User: The target is an Immunity 22 family protein from Bacillaceae.

Target sequence: MKEKVSIWVGNFESKDEFLNYTNTEYTEDGDSISSNFEKDFNLIYYDRDLIEKEWVSQSKNNIKDLLKDFSYIDQLIQQFNYTNCEKKFNAAILIYNMEYNAKERKVKFKSNELEFVGVYQYRISIDDRW

Starting minibinder sequence: GLEEILVALEALLIMRHRNRVKERAEQGSPISQRAVASGDPEAYAGVPPTPEDIASDLEFARRFLAEALAQQ

This is the structural model for those sequences.
Amino acid sequence: MKEKVSIWVGNFESKDEFLNYTNTEYTEDGDSISSNFEKDFNLIYYDRDLIEKEWVSQSKNNIKDLLKDFSYIDQLIQQFNYTNCEKKFNAAILIYNMEYNAKERKVKFKSNELEFVGVYQYRISIDDRW
Amino acid sequence: GLEEILVALEALLIMRHRNRVKERAEQGSPISQRAVASGDPEAYAGVPPTPEDIASDLEFARRFLAEALAQQ
């Protein structure tokens, strides 16, 4: 069964700034408080347990290197238009089982930035090495 | 077909579980940290879900199946 994954890449000055931007908080009653990531990209209906995210201390100029440890990456890397770009990235967010279709494509605040790369497809399978 | 939908559901439930284990390891859970350090799927499966995890998984499964069957 083919599924969709939505991908963002960015630059964050520190792991703490990345986590503060992406983490969801909850009230005493268990209601969620949207993260700044969710607010900036108008993310209302997605499964927070299907997010994979990573910040690395050494920026990458190749999206394949940035995403090397993410689920289904072997299927995803064949879909990327690879070029060694002028720009490097040290952060990635993947939301599985989700097709992003909102208007926001890029945000920038302080020395941090995050941009939507696209929606990609993968075939769901059970992988024992997962 | 229904079989493909059920395989996809199981794969997504496994991913949800592993992501929760990884997050809890970052938060200091010793059993979760051991599973992450091992990298072995069986070690992840050995971390028990909480009652809240089970409830969340049941709601996810209901929605996933409803949406997948509606597209048949």

All structures and binding effects discussed here are computed predictions, not measurements.

The first candidate changes the binder's arginine 18 to tyrosine, lysine 22 to tryptophan and proline 41 to glutamate. What happens?

Expert: Arg18 and Pro41 both rest against the target's Trp130, while Lys22 has no regular partner. Predicted binding is greatly reduced, and no reliable complex emerges. Disturbing both neighbours of that tryptophan may be responsible. The starting design remains the template, the best design so far.

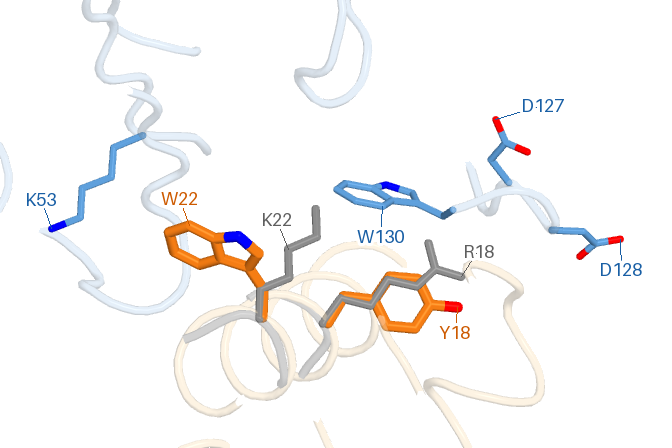
Lysine 22 to tryptophan and arginine 18 to tyrosine, overlaid on the earlier pose near target Asp127 and Trp130, with old side chains gray, new ones orange and target residues blue. Each close-up shows one of several predicted models, with close polar atoms joined by dashes; a bond that most other predictions lack is treated as absent in the text.

User: What about leucine 12 to valine with arginine 18 to proline?

Expert: Leu12 lies against target Leu50, Asn97 and Ile124, and Arg18 against Trp130. The pair is expected to hurt badly, leaving the binding position uncertain. Valine has less reach, and proline probably disrupts the binder's first helix.

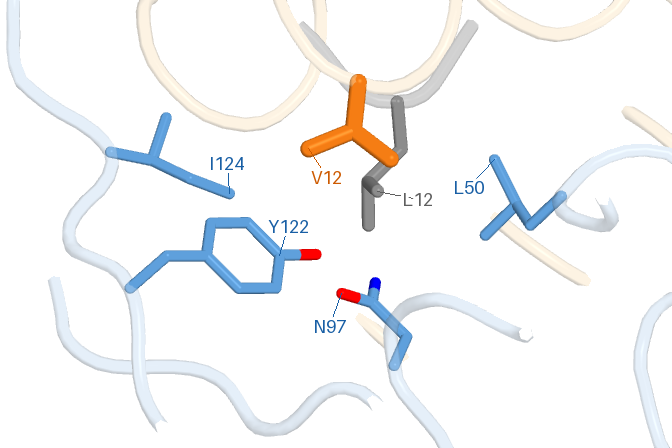
Leucine 12 to valine, with target Leu50, Asn97 and Ile124.

User: And asparagine 19 to arginine, tyrosine 44 to valine and serine 56 to tyrosine?

Expert: Asn19 hydrogen-bonds to the target backbone at Asp49 and Ile51. Ser56 grazes Asp49, and Tyr44 makes no lasting contact. This candidate is far less likely to bind, by the model. Arg19 touches the same residues without the hydrogen bonds, suggesting that the short amide fits better. Binder Val7 gains target Arg129, but binder Glu26 loses its salt bridge to Lys15.

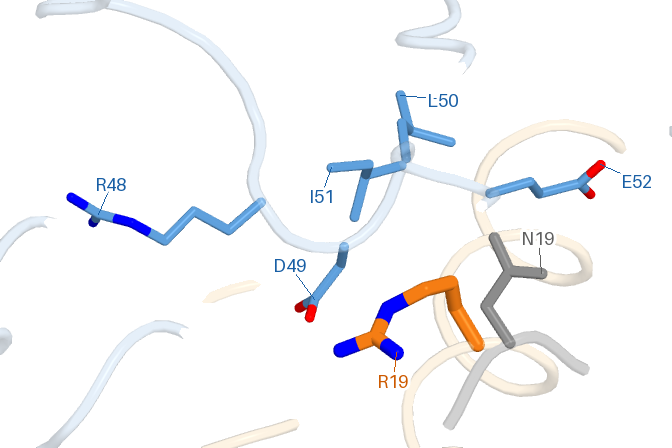
Asparagine 19 to arginine, beside target Asp49 and Ile51.

User: How do alanine 8 to tyrosine and glutamate 10 to threonine fare?

Expert: Ala8 sits against target Met1 and Ile124, and Glu10 against Ile126. Predicted binding is reduced. Tyr8 also reaches Glu3, but Thr10 lets go of Ile126 and binder Leu12 loses Ile124. The ring may wedge the helix away from these hydrophobic residues.

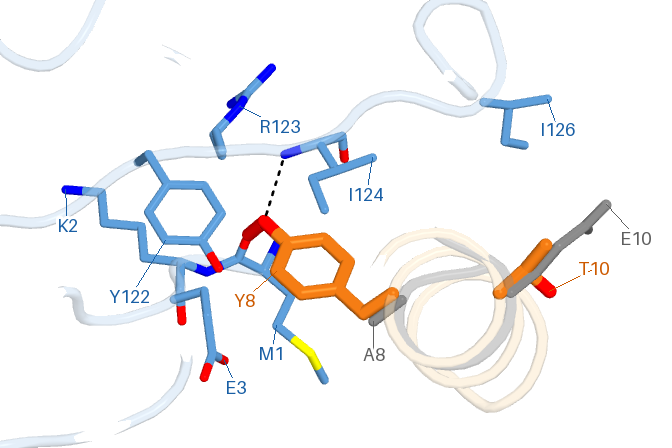
Alanine 8 to tyrosine and glutamate 10 to threonine, with target Met1, Glu3, Ile124 and Ile126.

User: Suppose we change leucine 12 to alanine, isoleucine 14 to leucine and arginine 16 to histidine.

Expert: Leu12 covers target Leu50, Asn97 and Ile124, while Ile14 has no stable contact. Arg16 forms salt bridges with Asp47 and Asp49 and leans on Leu50. These mutations are expected to hurt severely, and the model finds no dependable pose. Alanine gives up hydrophobic bulk and histidine is short and mostly neutral, so either could explain it.

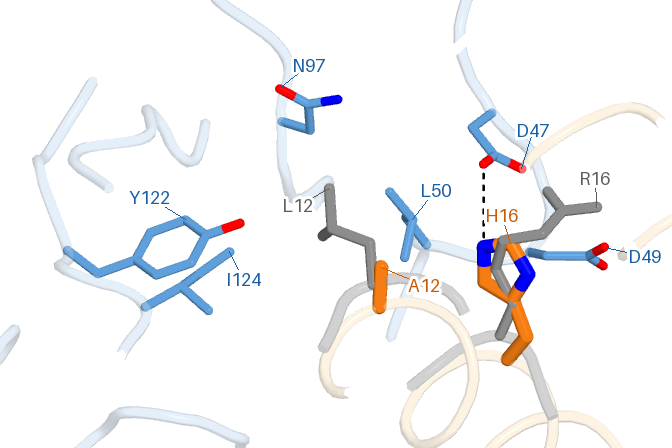
Arginine 16 to histidine and leucine 12 to alanine, with target Asp47, Asp49, Leu50 and Ile124.

User: What about arginine 16 to tyrosine with alanine 68 to glycine?

Expert: Arg16 pairs with target Asp47 and Asp49, and Ala68 only brushes Met1. Predicted binding is sharply reduced, with no convincing complex. Both replacements of Arg16 remove a positive charge facing the aspartates, a plausible shared cause, though glycine may also loosen the fourth helix.

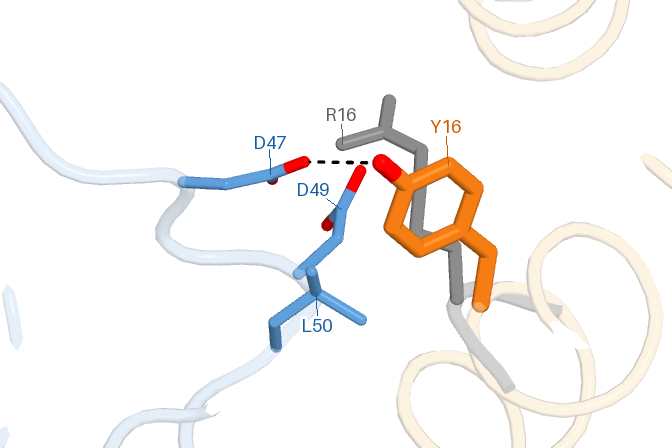
Arginine 16 to tyrosine, facing target Asp47, Asp49 and Leu50.

User: And isoleucine 5 to tryptophan with tyrosine 44 to arginine?

Expert: Ile5 just reaches target Met1, and Tyr44 has no consistent partner. Predicted binding is essentially unchanged. Trp5 settles against Met1, while Arg44 stays unengaged. Binder Lys22 gains a salt bridge to target Glu54 as binder Glu26 loses its own to Lys15, so gains and losses may cancel. The template stays.

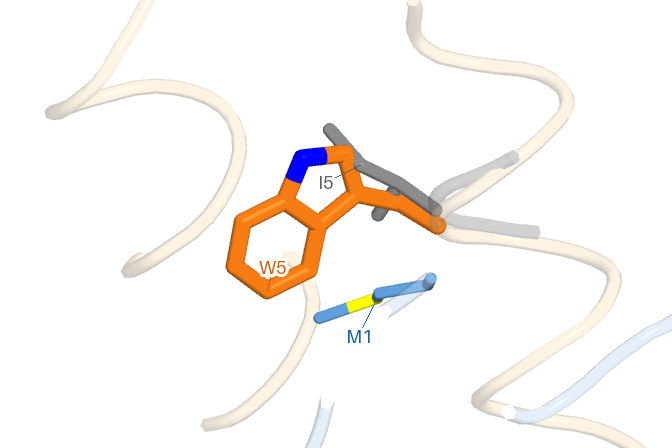
Isoleucine 5 to tryptophan, beside target Met1.

User: What do isoleucine 14 to arginine and glutamate 23 to arginine do?

Expert: Neither original residue holds a steady contact with the target. The pair is expected to help, and this candidate becomes the template. Arg14 lies against target Trp130, and Arg23 forms a salt bridge with Asp49. Swapping a negative charge for a positive one near that acidic loop plausibly contributes, although the two effects cannot be separated.

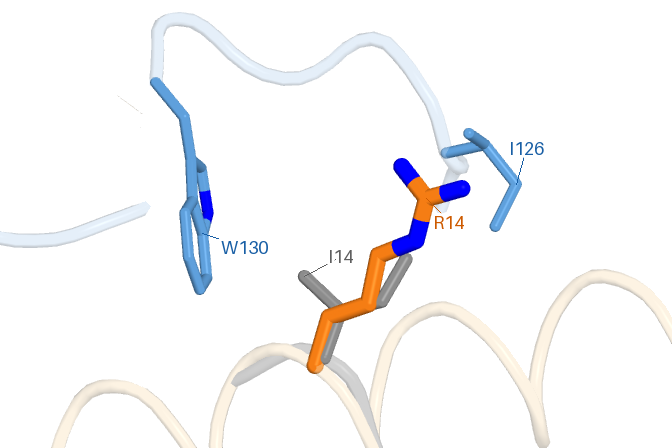
Isoleucine 14 to arginine, with target Ile126 and Trp130.

User: How about methionine 15 to leucine, arginine 63 to glutamate and phenylalanine 64 to tryptophan?

Expert: Met15 nestles among target Leu50, Tyr72 and Tyr96. Phe64 touches Met1, and Arg63 has no regular contact. This candidate is less likely to bind, by the model. Leu15 loses Tyr72, Trp64 keeps Met1, and binder Ile5 gains Met1. Glu63 finds no partner, but its negative charge might be unfavorable near an acidic target surface.

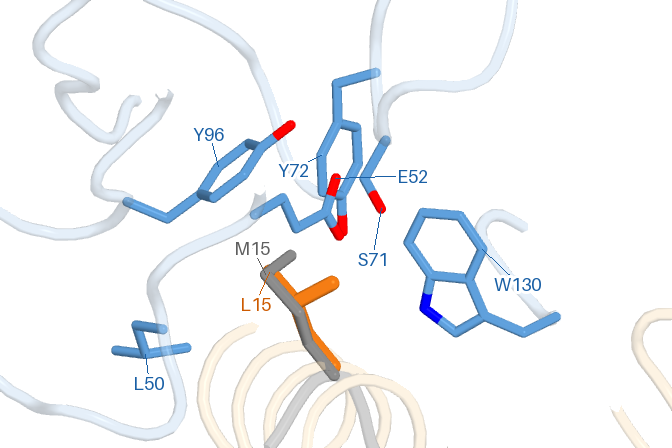
Methionine 15 to leucine, among target Leu50, Tyr72 and Tyr96.

User: And alanine 11 to isoleucine, leucine 12 to methionine and asparagine 19 to glutamine?

Expert: Ala11 meets target Ile124 and Ile126, Leu12 meets Leu50 and Ile124, and Asn19 bonds to the backbone of Asp49 and Ile51. Predicted binding is reduced. Ile11 trades Ile126 for Asp128 and Arg129, Met12 adds Tyr122, and Gln19 adds Glu52 but loses the hydrogen bonds. As with arginine, a longer residue at 19 seems poorly placed to bond with that backbone.

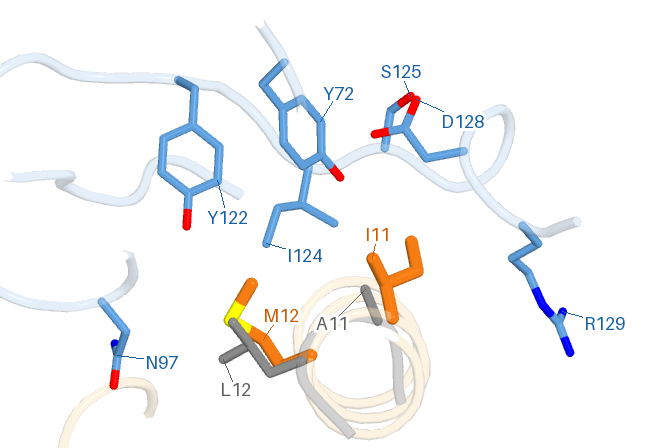
Alanine 11 to isoleucine and leucine 12 to methionine, with target Tyr122, Ile124, Asp128 and Arg129.

User: What happens with glutamate 4 to lysine and alanine 8 to leucine?

Expert: Ala8 rests on target Met1, which Glu4 touches lightly. The mutations are expected to hurt. Both new residues contact Met1, and Leu8 adds Ile124, but binder Phe64 loses Met1. As with tyrosine, extra bulk at 8 may displace a neighbouring contact.

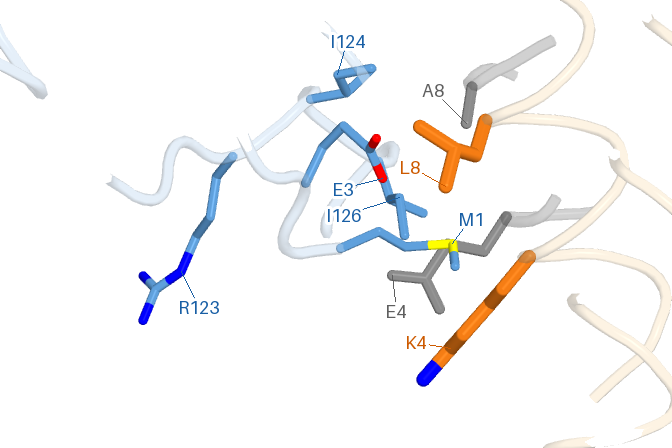
Alanine 8 to leucine and glutamate 4 to lysine, near target Met1 and Ile124.

User: What about methionine 15 to leucine, isoleucine 31 to serine and glutamine 71 to arginine?

Expert: Only Met15 engages the target, at Leu50, Tyr72 and Tyr96. Predicted binding is about the same, so the template stands. Leu15 exchanges Tyr72 for target Ser71, binder Val7 picks up Ser125, and the other new residues stay unengaged. Leucine appears to be an adequate hydrophobic substitute.

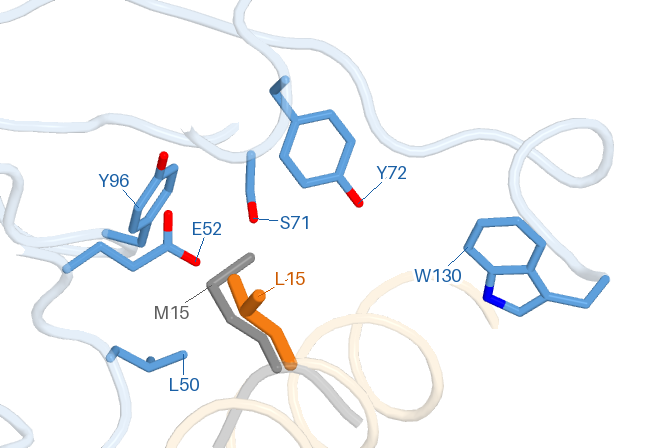
Methionine 15 to leucine, with target Leu50, Ser71, Tyr72 and Tyr96.

User: And just methionine 15 to leucine with isoleucine 31 to serine?

Expert: Again Met15 touches target Leu50, Tyr72 and Tyr96, and Ile31 has no partner. Predicted binding is effectively unchanged, as is the template. Leu15 keeps Leu50 and Tyr96. This suggests that the binder's Arg71 made little difference and that the Tyr72 contact is dispensable.

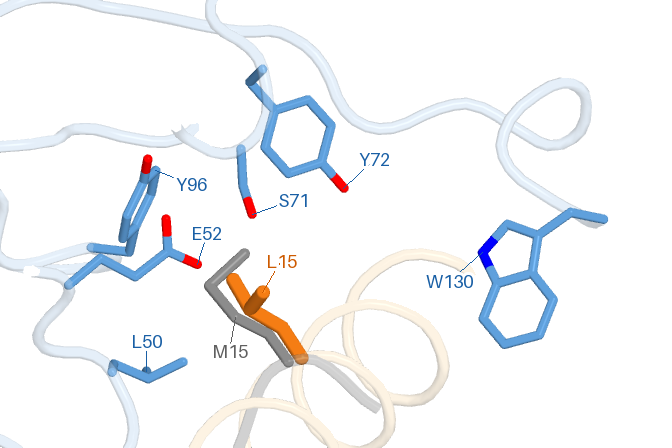
Methionine 15 to leucine, near target Leu50, Tyr72 and Tyr96.

User: How do alanine 11 to valine and glutamate 26 to aspartate turn out?

Expert: Ala11 fits against target Ile124 and Ile126, while Glu26 skims Leu19. The candidate is much less likely to bind, by the model, and has no trustworthy pose. Like isoleucine, valine branches close to the backbone and may crowd this spot, though Asp26 could share the blame.

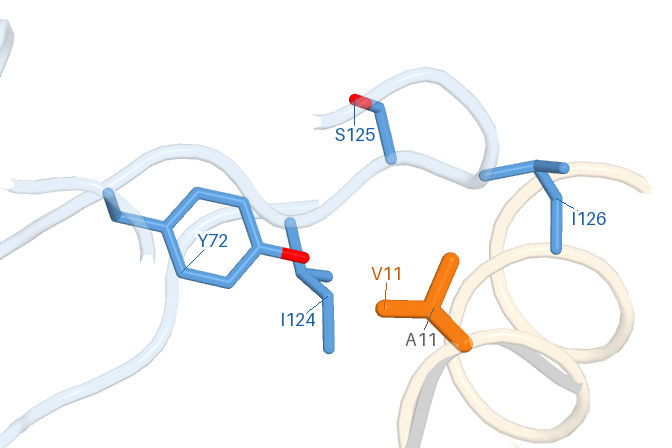
Alanine 11 to valine, overlaid on the earlier pose beside target Ile124 and Ile126.

User: What about alanine 11 to glycine, arginine 18 to glutamine and phenylalanine 60 to aspartate?

Expert: Ala11 contacts target Ile124 and Ile126. Arg18 hydrogen-bonds to Ser71 and lies on Trp130, and Phe60 covers Asp47 and Leu50. Predicted binding is reduced. Gly11 makes only glancing contacts, Gln18 keeps Trp130 but loses Ser71, and Asp60 puts a negative charge beside Asp47. Each could cost something, apparently outweighing new contacts from binder Asn19 to Glu52 and binder Arg23 to the Arg48 backbone.

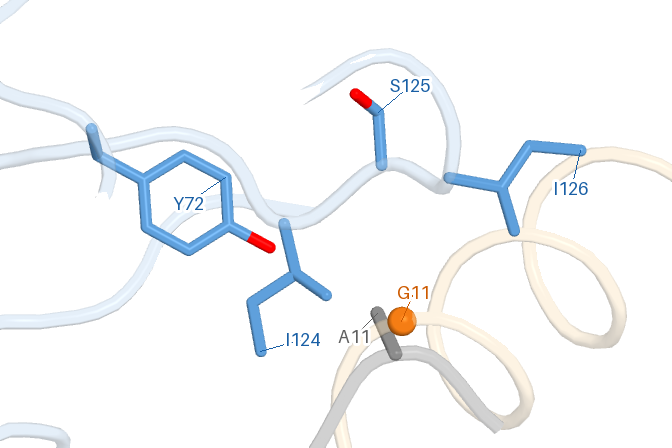
Alanine 11 to glycine, with target Tyr72, Ile124, Ser125 and Ile126.

User: And methionine 15 to leucine, phenylalanine 64 to tryptophan and glutamate 67 to arginine?

Expert: Met15 touches target Leu50, Tyr72 and Tyr96, Phe64 touches Met1, and Glu67 has no steady partner. This candidate is more likely to bind, by the model, and becomes the template. Leu15 retains only Leu50, Trp64 keeps Met1 and adds a hydrogen bond to Glu3, and binder Asn19 gains Glu52. Leu15 and Trp64 fared worse alongside Glu63, so the difference lies at 63 and 67. Neither position contacts the target steadily, but a more positive fourth helix may suit it.

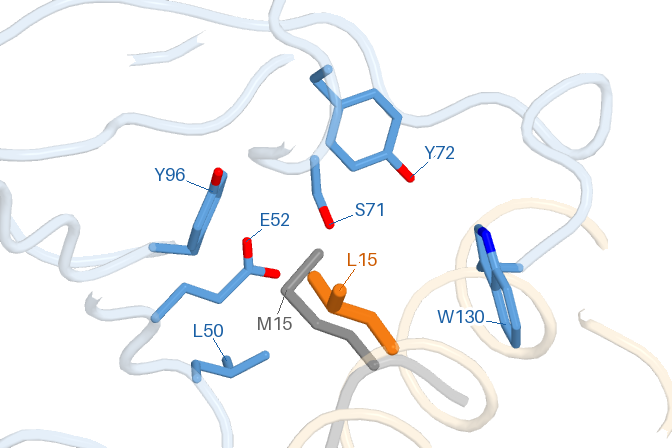
Methionine 15 to leucine, shown with target Leu50, Glu52, Tyr72 and Tyr96.

User: What do arginine 20 to asparagine and arginine 23 to serine do?

Expert: Both arginines form salt bridges with target Asp49, and Arg23 also bonds to the backbone of Arg48. The pair is expected to hurt greatly, and no credible complex is predicted. Short, neutral side chains probably cannot replace the arginines' reach and charge.

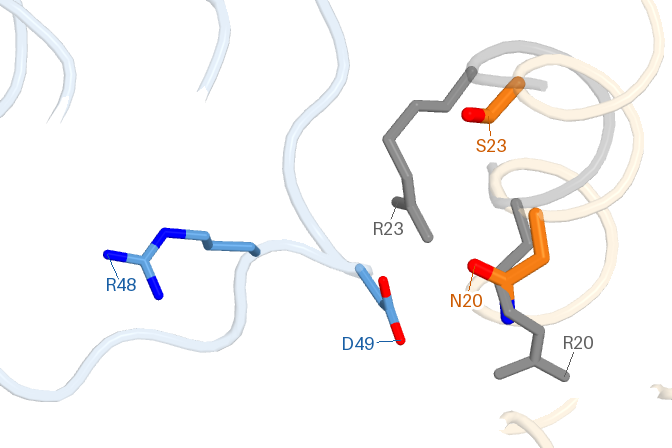
Arginine 20 to asparagine and arginine 23 to serine, with target Arg48 and Asp49.

User: And arginine 14 to glutamate with glutamate 26 to alanine?

Expert: In this template Arg14 has no lasting contact, and Glu26 only grazes target Lys15 and Leu19. Predicted binding is reduced. Neither new residue engages the target, while binder Ala11 loses Ile126 and binder Pro41 loses Trp130. The charge reversal may unsettle that region, but the contacts do not show how.

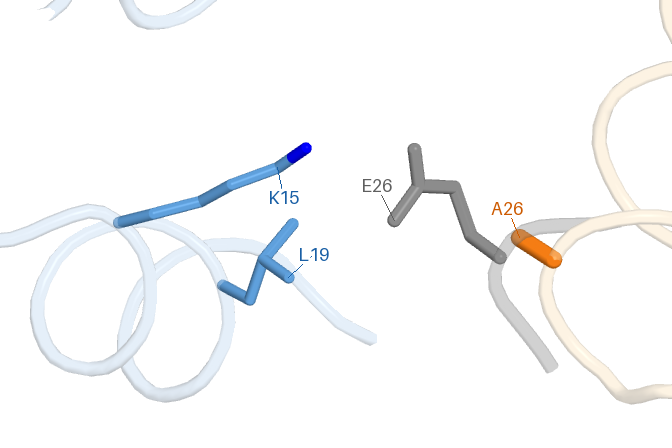
Glutamate 26 to alanine, near target Lys15 and Leu19.

User: Which design is best overall?

Expert: The best is the template carrying isoleucine 14 to arginine, methionine 15 to leucine, glutamate 23 to arginine, phenylalanine 64 to tryptophan and glutamate 67 to arginine. Its predicted binding is greatly improved over the start, and its interface is modelled with confidence.

Its sequence is: GLEEILVALEALLRLRHRNRVKRRAEQGSPISQRAVASGDPEAYAGVPPTPEDIASDLEFARRWLARALAQQ

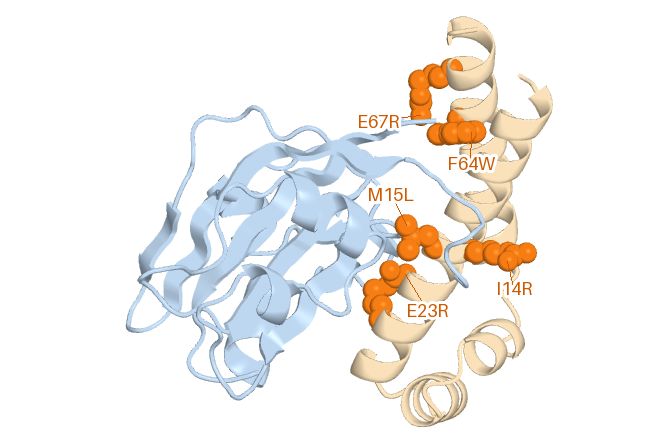
The whole final complex, with the target pale blue, the binder pale orange and side chains that differ from the start as orange spheres.

User: What does this target want from a binder?

Expert: The predictions favor a helix that brings positive charge to the target's acidic loop: Arg16 facing Asp47 and Asp49, with Arg20 and Arg23 also on Asp49. Beside them, the short amide of Asn19 bonds to the target backbone.

They also favor closely fitting hydrophobic residues: alanine at binder positions 8 and 11 against the target's Met1 and Ile124 to Ile126, leucine at 12 against Ile124, and leucine or methionine at 15 with Phe60 against Leu50. Binder Arg18 and Pro41 meet target Trp130, while binder Trp64 covers Met1 and bonds to Glu3.

Since mutations came in groups, individual roles remain inferences. The predictions argue against enlarging positions 8, 11 or 19, shrinking 12, putting proline in the binding helix, removing the interface arginines, or introducing acidic residues at 14, 60 or 63.